Mutating a nanobody against an XRE-family transcriptional regulator

The target was a transcriptional regulator with an XRE-family HTH domain, from Actinomycetes.

Target sequence: MPKLTLVPRTPRPPARPAPLLRDAVGAVLRAERSAQHRTLADVADAARVSLPHLSEVERGRKEPSSEVLAAICTALDLTLADLLRRTASHVAETTTAPAAPRTAPRVSLSLAA

Starting nanobody, numbered sequentially along the chain: QVQLVESGGGLVQAGGSLRLSCAASGFDFEEYSMYWYRQAPGKEREWVAAIMRLNLTTRYADSVKGRFTISRDNAKNTVYLQMNSLKPEDTAVYYCNVRNSGYPIGGESYWGQGTQVTVSA

Here is the predicted structure of the unmutated complex.
Amino acid sequence: MPKLTLVPRTPRPPARPAPLLRDAVGAVLRAERSAQHRTLADVADAARVSLPHLSEVERGRKEPSSEVLAAICTALDLTLADLLRRTASHVAETTTAPAAPRTAPRVSLSLAA
Amino acid sequence: QVQLVESGGGLVQAGGSLRLSCAASGFDFEEYSMYWYRQAPGKEREWVAAIMRLNLTTRYADSVKGRFTISRDNAKNTVYLQMNSLKPEDTAVYYCNVRNSGYPIGGESYWGQGTQVTVSA
């Protein structure tokens, strides 16, 4: 039999597909929890969700209901607008660029837009 | 431009108290959570305390719980760290910190210059 497995299709340029919404939301929630120096247990208790459920949400393995998402955001002191903005930024970062070569060194203390 | 200026450090005997201040300017202060970190000689910078922007919830590292209190005054654009029952192990440069909420794309941490706290035995 010929070597069908070697050339299944014309190779395409590398592309980074957009993550699933649950992947992006989970990453944003995990990053915020870590930035707040909180454990899964602390946030799960505050949000009144089980620790395994919060873990699955953060890892993008479960789509949280709107109620569960709202509870997690409240526990993390996030508004819905904060979550959506950060999720959009995360999606843009993961679909448009490889890992940036590096952020610019911090030498200035400006947050001006 | 963002500026964070810490003050209130000094030399104090063990068991004593100090109150650190961090005056902030160049951004909409009340829209950001504020943090204190410290760095002892030869050690990595470590988180000490946080105060959240919306609900003003406070959180502390285990090593300072019950002894340190973070607070903020949005009218004065200032965050405070009240340090009680100080120990020699608390000796460090203390830094105020704000994190840009647009992380990671627009996000960076901004730091003050730090204020030295020295606790003698």

All structures and binding outcomes described here were computed predictions, and none was measured.

Step 1 made Tyr35His + Ile105Val, in the binder's CDR1 and CDR3. The starting design had no reliable placement on the target, so neither old residue had assignable contacts. The pair was a predicted loss for binding. The variant could not be placed either, leaving the loss unexplained.

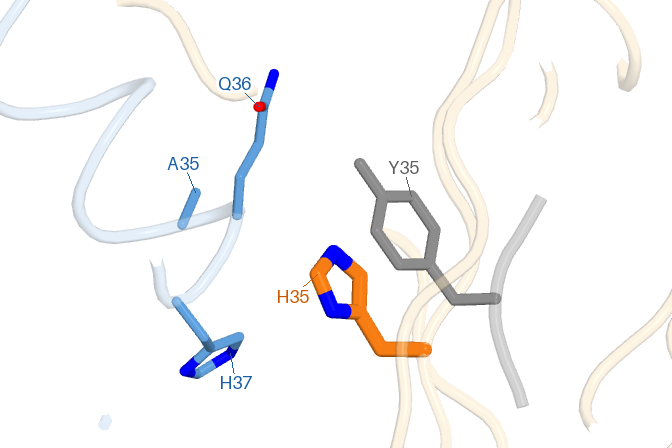
Tyr35His near target Ala35, Gln36 and His37, with the old side chain gray, the new one orange and target residues blue. Dashes in these pictures mark polar contacts in a single prediction; some don't hold up in repeat predictions, and the text doesn't count them.

Step 2 tried Arg59Lys + Tyr110Phe, in CDR2 and CDR3 of the starting design. This binder was predicted to bind the target more loosely. The mutations preserved a positive charge and an aromatic ring, but no dependable pose showed why they fell short.

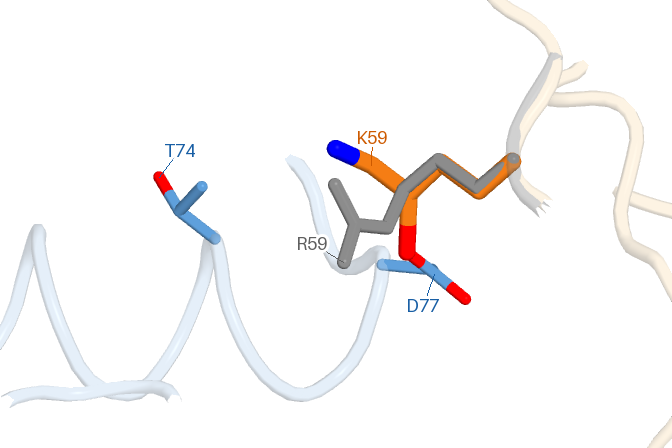
Arg59Lys near target Thr74 and Asp77, with the old binder laid onto the new pose.

Step 3 put opposite charges into CDR2 and CDR3 through Met52Arg + Ser101Asp. With these in place, the modelled target was engaged worse than by the incumbent, still the starting design. The geometry remained too uncertain to interpret.

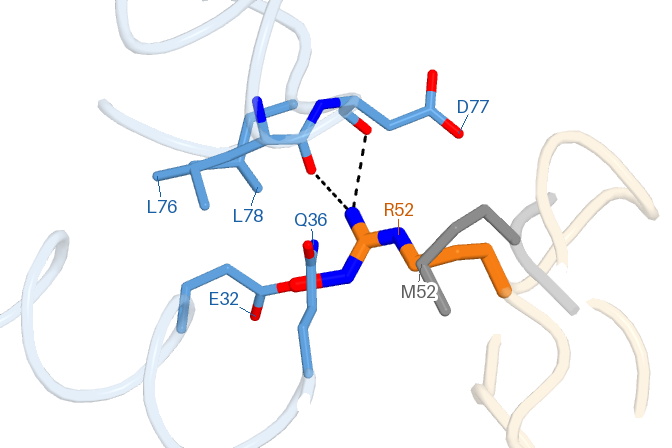
Met52Arg near target Glu32, Gln36 and Asp77.

Step 4 was Phe27Tyr + Arg53Asn, adding a hydroxyl to CDR1 and removing a charge from CDR2. Once these were made, the binder was expected to grip the target more loosely than the incumbent did. No trustworthy contacts emerged.

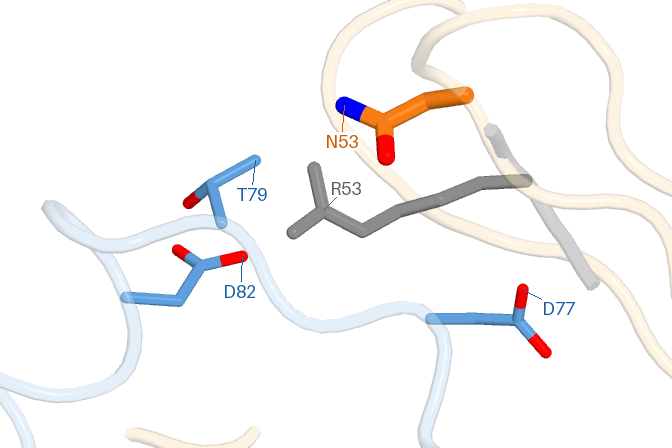
Arg53Asn near target Asp77, Thr79 and Asp82.

Step 5 enlarged two CDR3 serines through Ser101Ile + Ser109Lys. With this pair, the binder was expected to bind less tightly. Its placement was again unresolved, and the starting design stayed.

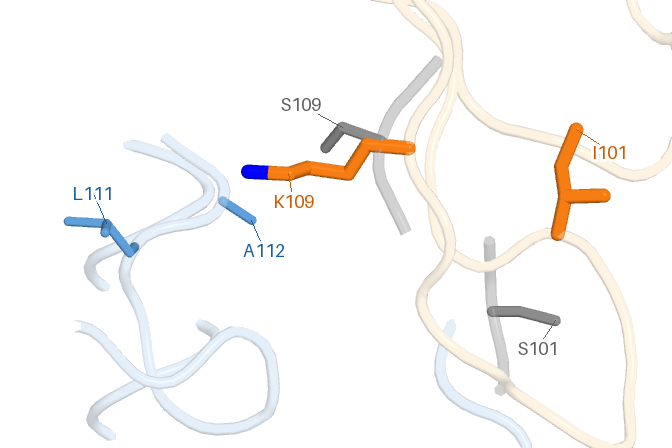
Ser101Ile + Ser109Lys with target Leu111 and Ala112, the old binder overlaid on the new pose.

Step 6 made Asn55Gln + Gly102Ala, in CDR2 and CDR3, where neither old residue had an established partner. The pair was a large predicted gain for binding and became the incumbent. In the now defined pose, binder Gln55 hydrogen-bonded to the backbone of target Thr74, lay against target Asp77, and bonded to that aspartate through both side chain and backbone. Binder Ala102 only grazed target Ser89. Glutamine's longer reach may have helped, as may alanine's stiffening of the loop; the step did not separate them.

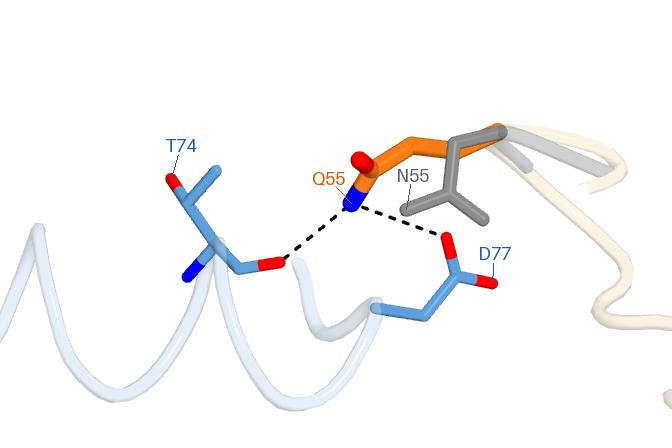
Asn55Gln near target Thr74 and Asp77.

Step 7 was Ser101Pro + Ile105Pro, both in CDR3. The serine had brushed target Arg86, and the isoleucine had no lasting contact. With both prolines in place, the target was predicted to be engaged far better, and they were carried forward. The pose shifted: the backbone of Pro101 hydrogen-bonded to target Arg86, and Pro105 rested on target Ala31 and Ala35. Binder Gln55 and Arg99 lost their packing against target Asp77 and Ala35, respectively. Proline restricts backbone motion, so the pair plausibly held CDR3 in a shape suited to the target's helices.

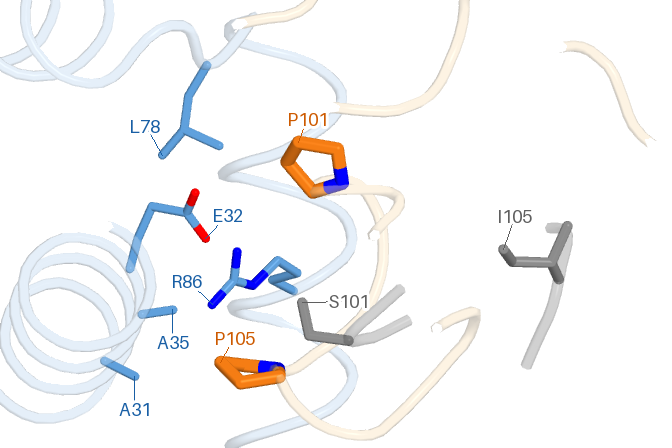
Ser101Pro + Ile105Pro near target Ala31, Ala35 and Arg86, the old binder overlaid on the new pose.

Step 8 tried Arg99Tyr + Tyr103Glu in CDR3. Arg99 had formed a salt bridge with target Glu32 while lying near the like charge of target Arg86, which Tyr103 touched lightly. This binder was predicted to bind far more loosely. It no longer had a reliable pose. Losing the salt bridge, the aromatic ring at 103, or both may have outweighed any relief from repulsion.

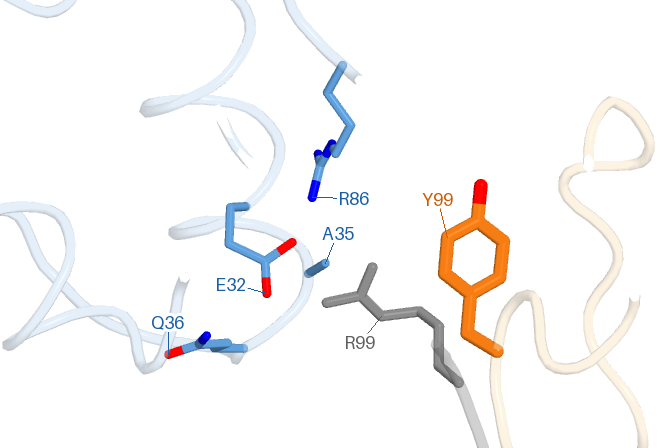
Arg99Tyr near target Glu32 and Arg86, with the variant laid onto the earlier design's pose.

Step 9 made Met34Ala + Leu56Gly + Gly107Glu, one in each CDR, at positions without steady target contact. Once these were made, the binder was expected to grip more tightly than the incumbent, which it replaced. The new residues made no steady contact either, and binder Arg59 lost a salt bridge to target Asp42. The contacts did not explain the gain.

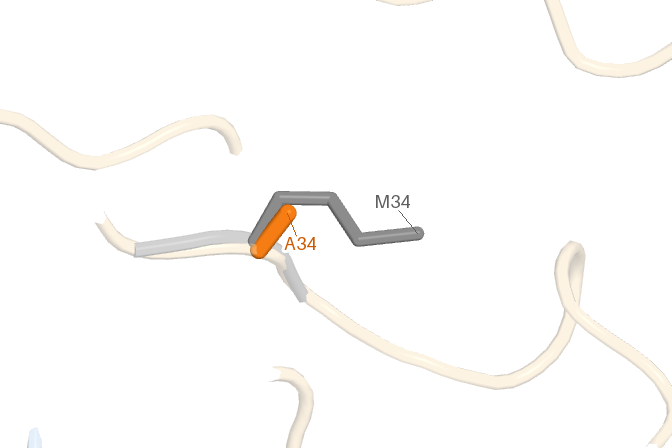
Met34Ala, with no target residue close enough to be drawn.

Step 10 was Tyr35Lys + Tyr103Pro. Binder Tyr35 had packed against target His37, and Tyr103 against target Arg85. With this pair, the binder was expected to bind far less tightly. Lys35 hydrogen-bonded to the backbone of target Ala35, while Pro103 found no steady partner. The pose shifted, adding some contacts but removing others, including the packing of framework Tyr37 against target His37. The broad tyrosine rings probably gave support that their replacements could not.

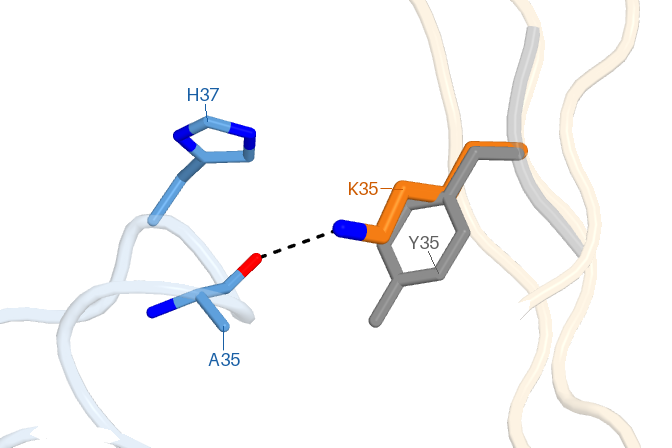
Tyr35Lys near target Ala35 and His37, the old binder overlaid on the new pose.

Step 11 tried Leu54Ala + Ala102Asn + Pro104Arg. Leu54, in CDR2, had held target Asp77 by packing and a backbone hydrogen bond. In CDR3, the Ala102 backbone had bonded to target Arg85, and Pro104 had grazed target Arg86. The set was a large predicted loss for binding. In a shifted pose, Ala54 scarcely reached Asp77, Arg104 had no steady contact, and Asn102 bonded to target Asp77 and Thr79. Binder Arg53 moved its salt bridge from target Asp82 to Asp77 and lost its backbone bond there. The new polar contacts seemed to displace a better arrangement of CDR2.

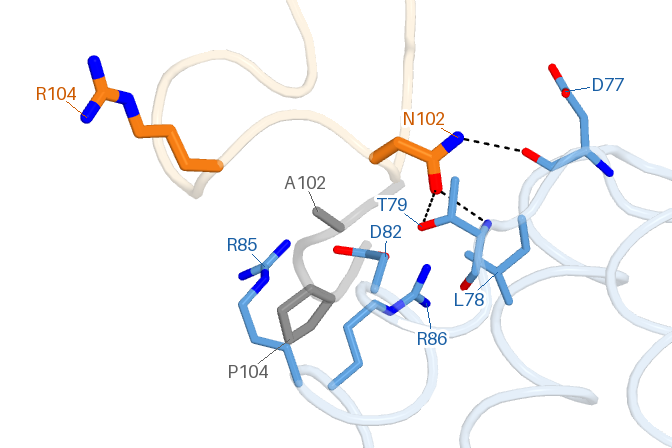
Ala102Asn + Pro104Arg near target Asp77, Thr79, Asp82, Arg85 and Arg86.

Step 12 made Ala102Leu + Pro104Tyr + Pro105Lys. The old residues had, in order, bonded to target Arg85, brushed Arg86, and covered Ala31 and Ala35. This binder was predicted to bind more loosely. Leu102 packed against target Asp82 and Arg85 without the backbone bond, Tyr104 leaned on target Arg86, and Lys105 paired with target Glu93. Larger side chains apparently did not repay the loss of a compact, proline-stiffened loop.

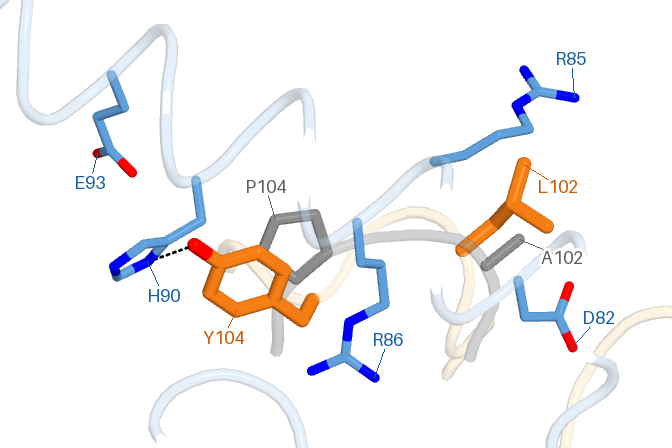
Ala102Leu + Pro104Tyr near target Asp82, Arg85 and Arg86.

Step 13 was Arg53Gly + Pro104Phe. Arg53 had made a backbone hydrogen bond to target Asp77 and a salt bridge to Asp82; Pro104 had only skimmed target Arg86. With these in place, the modelled target was engaged worse than by the incumbent. Gly53 kept the backbone bond, and Phe104 lay against target Ser89 and His90. The missing salt bridge or a looser CDR3 could have been responsible.

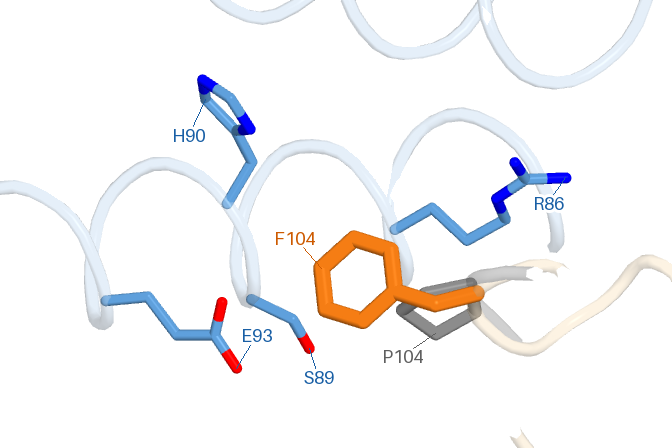
Pro104Phe near target Arg86, Ser89 and His90, the old binder overlaid on the new pose.

Step 14 tried Ser33His + Pro104Tyr, in CDR1 and CDR3, replacing residues in marginal contact with target Asp77 and Arg86. Once these were made, the binder was expected to grip more loosely than the incumbent. Yet His33 packed against target Asp77, and Tyr104 against target Ser89 and His90, also hydrogen-bonding to the latter. These added contacts did not explain the loss, though Pro104 may have mattered for loop shape.

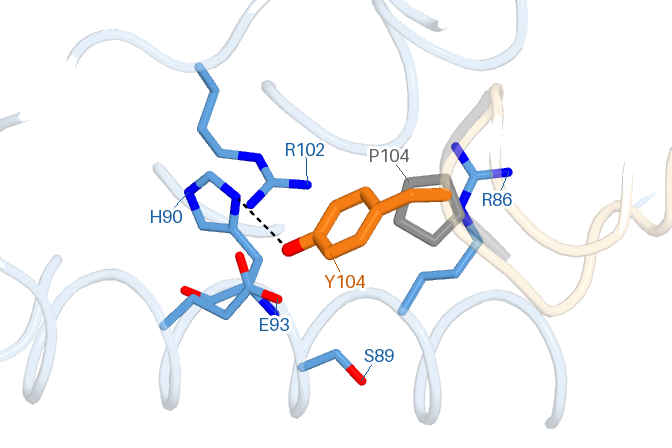
Pro104Tyr near target Arg86, Ser89 and His90, the old binder overlaid on the new pose.

Step 15 made Leu54Phe + Tyr103Gly, where the old side chains had rested on target Asp77 and Arg85. With this pair, the binder was expected to bind far less tightly. Phe54 kept the leucine's contacts and reached target Thr79. Gly103 had no steady contact, and binder Pro105 came away from target Ala31 and Ala35. The lost contacts pointed toward CDR3, although neither mutation was tested alone.

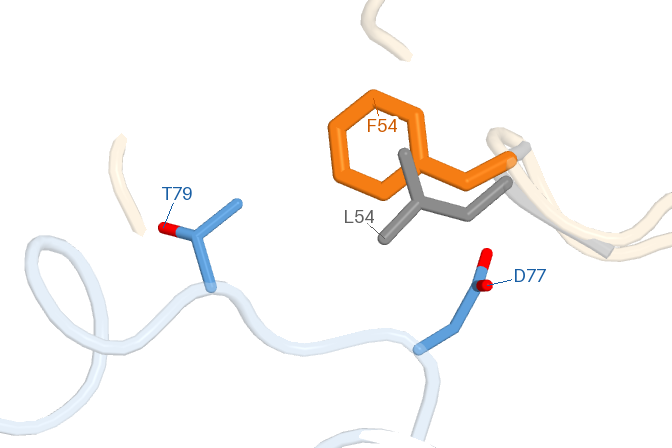
Leu54Phe near target Asp77 and Thr79, the old binder overlaid on the new pose.

Step 16 was Tyr35Phe + Arg59Gln + Pro101Val. Tyr35 had lain against target His37, and the Pro101 backbone had bonded to target Arg86. Arg59 had bonded to the backbone of target Gln36 and packed against target Arg38 despite their like charges. The set was a predicted loss for binding. Phe35 and Val101 preserved the old contacts, and the valine added packing on target Glu32 and Leu78. However, Gln59 lacked the Gln36 bond, and binder Pro105 left target Ala31. A shorter reach at 59 or a freer CDR3 was a plausible cause.

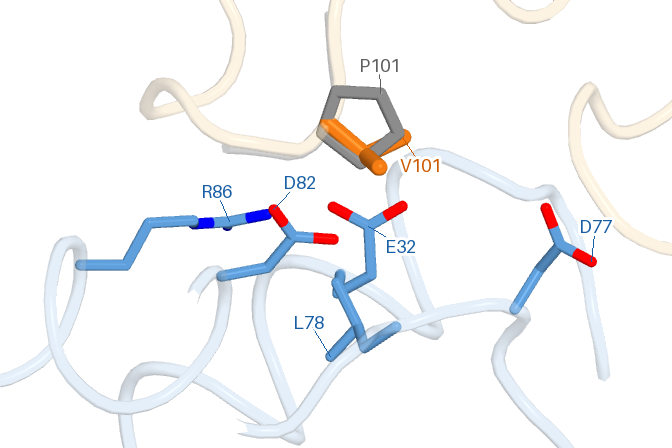
Pro101Val near target Glu32, Leu78 and Arg86.

Step 17 tried Leu54His + Arg59Gln + Tyr103Asp. On the target, the leucine had contacted Asp77, the arginine Gln36 and Arg38, and the tyrosine Arg85. This binder was predicted to bind more loosely. Asp103 formed a salt bridge with Arg85, but His54 no longer packed against Asp77, Gln59 again missed Gln36, and binder Gln55 lost its side-chain bond to Asp77. The new charge pair seemed insufficient to offset the missing ring and weakened CDR2 contacts.

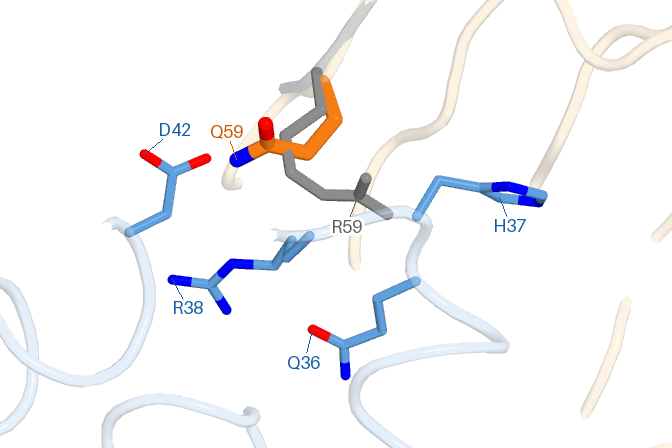
Arg59Gln near target Gln36, His37 and Arg38, the old binder overlaid on the new pose.

Step 18 made Gln55Leu + Pro101Lys. Gln55 had hydrogen-bonded to target Thr74 and Asp77, and the Pro101 backbone to target Arg86. With these in place, the target was predicted to be engaged far worse than by the incumbent. Leu55 only grazed Asp77, whereas Lys101 kept the backbone bond and added contacts, including a salt bridge to Asp77. Leucine's side chain cannot hydrogen-bond, which probably hurt at this polar site, and removing the proline may have added to the cost.

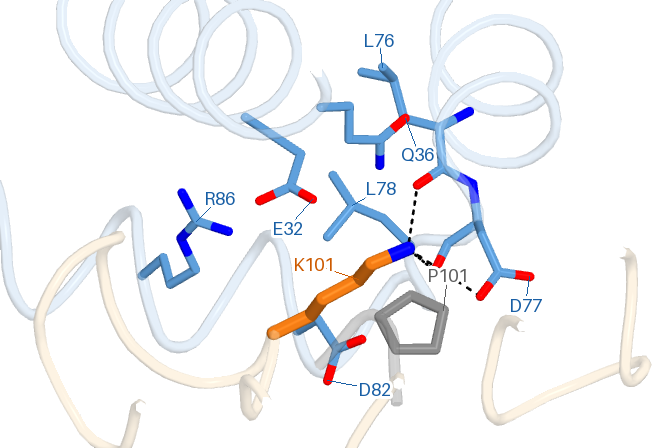
Pro101Lys near target Glu32, Asp77, Leu78 and Arg86.

Step 19 was Ser33Asn + Gln55Ser + Gly56Leu. Ser33 had brushed target Asp77, Gln55 had bonded to target Thr74 and Asp77, and Gly56 had no steady partner. Once these were made, the binder was expected to grip about as tightly as the incumbent, which was retained. Ser55 kept the Asp77 bonds but not the one to Thr74, Asn33 made only glancing contacts, and Leu56 made no lasting ones. This suggested that Asp77 was the more important partner for position 55.

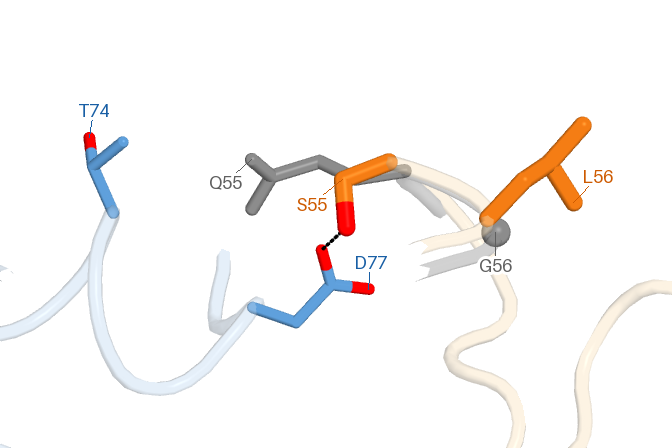
Gln55Ser + Gly56Leu near target Thr74 and Asp77.

The best design overall came from step 9 and carried Met34Ala + Asn55Gln + Leu56Gly + Ser101Pro + Gly102Ala + Ile105Pro + Gly107Glu. It was predicted to bind far better than the start, with a confidently modelled interface.

Final nanobody: QVQLVESGGGLVQAGGSLRLSCAASGFDFEEYSAYWYRQAPGKEREWVAAIMRLQGTTRYADSVKGRFTISRDNAKNTVYLQMNSLKPEDTAVYYCNVRNPAYPPGEESYWGQGTQVTVSA

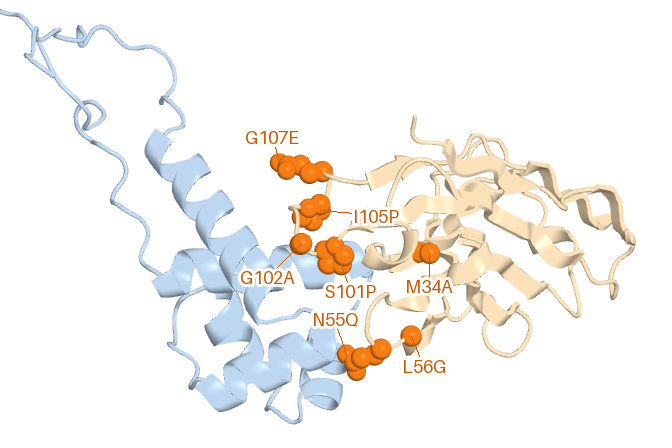
The whole final complex, with the target pale blue, the binder pale orange and side chains that differ from the start as orange spheres.

The predictions favored a binder whose CDR2 held the target loop at Asp77 through backbone hydrogen bonds from positions 53 to 55. Binder Met52 and Leu54 supplied packing, and Arg53 offered a positive charge to target Asp82. Position 55 appeared to need a side chain that bonded to Asp77: glutamine and serine both did, leucine did not, and designs with the original asparagine never had a reliable pose. At the target's His37 loop, the favored design gathered binder Tyr35 and framework Tyr37 and Trp47 around the histidine, while binder Arg59 reached the backbone of target Gln36.

In CDR3, the predictions favored Arg99 opposite target Glu32, then a compact and probably rigid stretch. Pro101 and Ala102 presented backbone to target Arg86 and Arg85, Tyr103 laid its ring against Arg85, Pro104 likely maintained the shape, and Pro105 covered target Ala31 and Ala35. Because mutations always came in groups, these individual roles remained inferences. On that evidence, the changes to avoid were removing the tyrosines at binder positions 35 and 103, replacing the arginines at 53, 59 and 99, making 55 hydrophobic, and trading the CDR3 prolines or Ala102 for larger side chains, even ones that added contacts.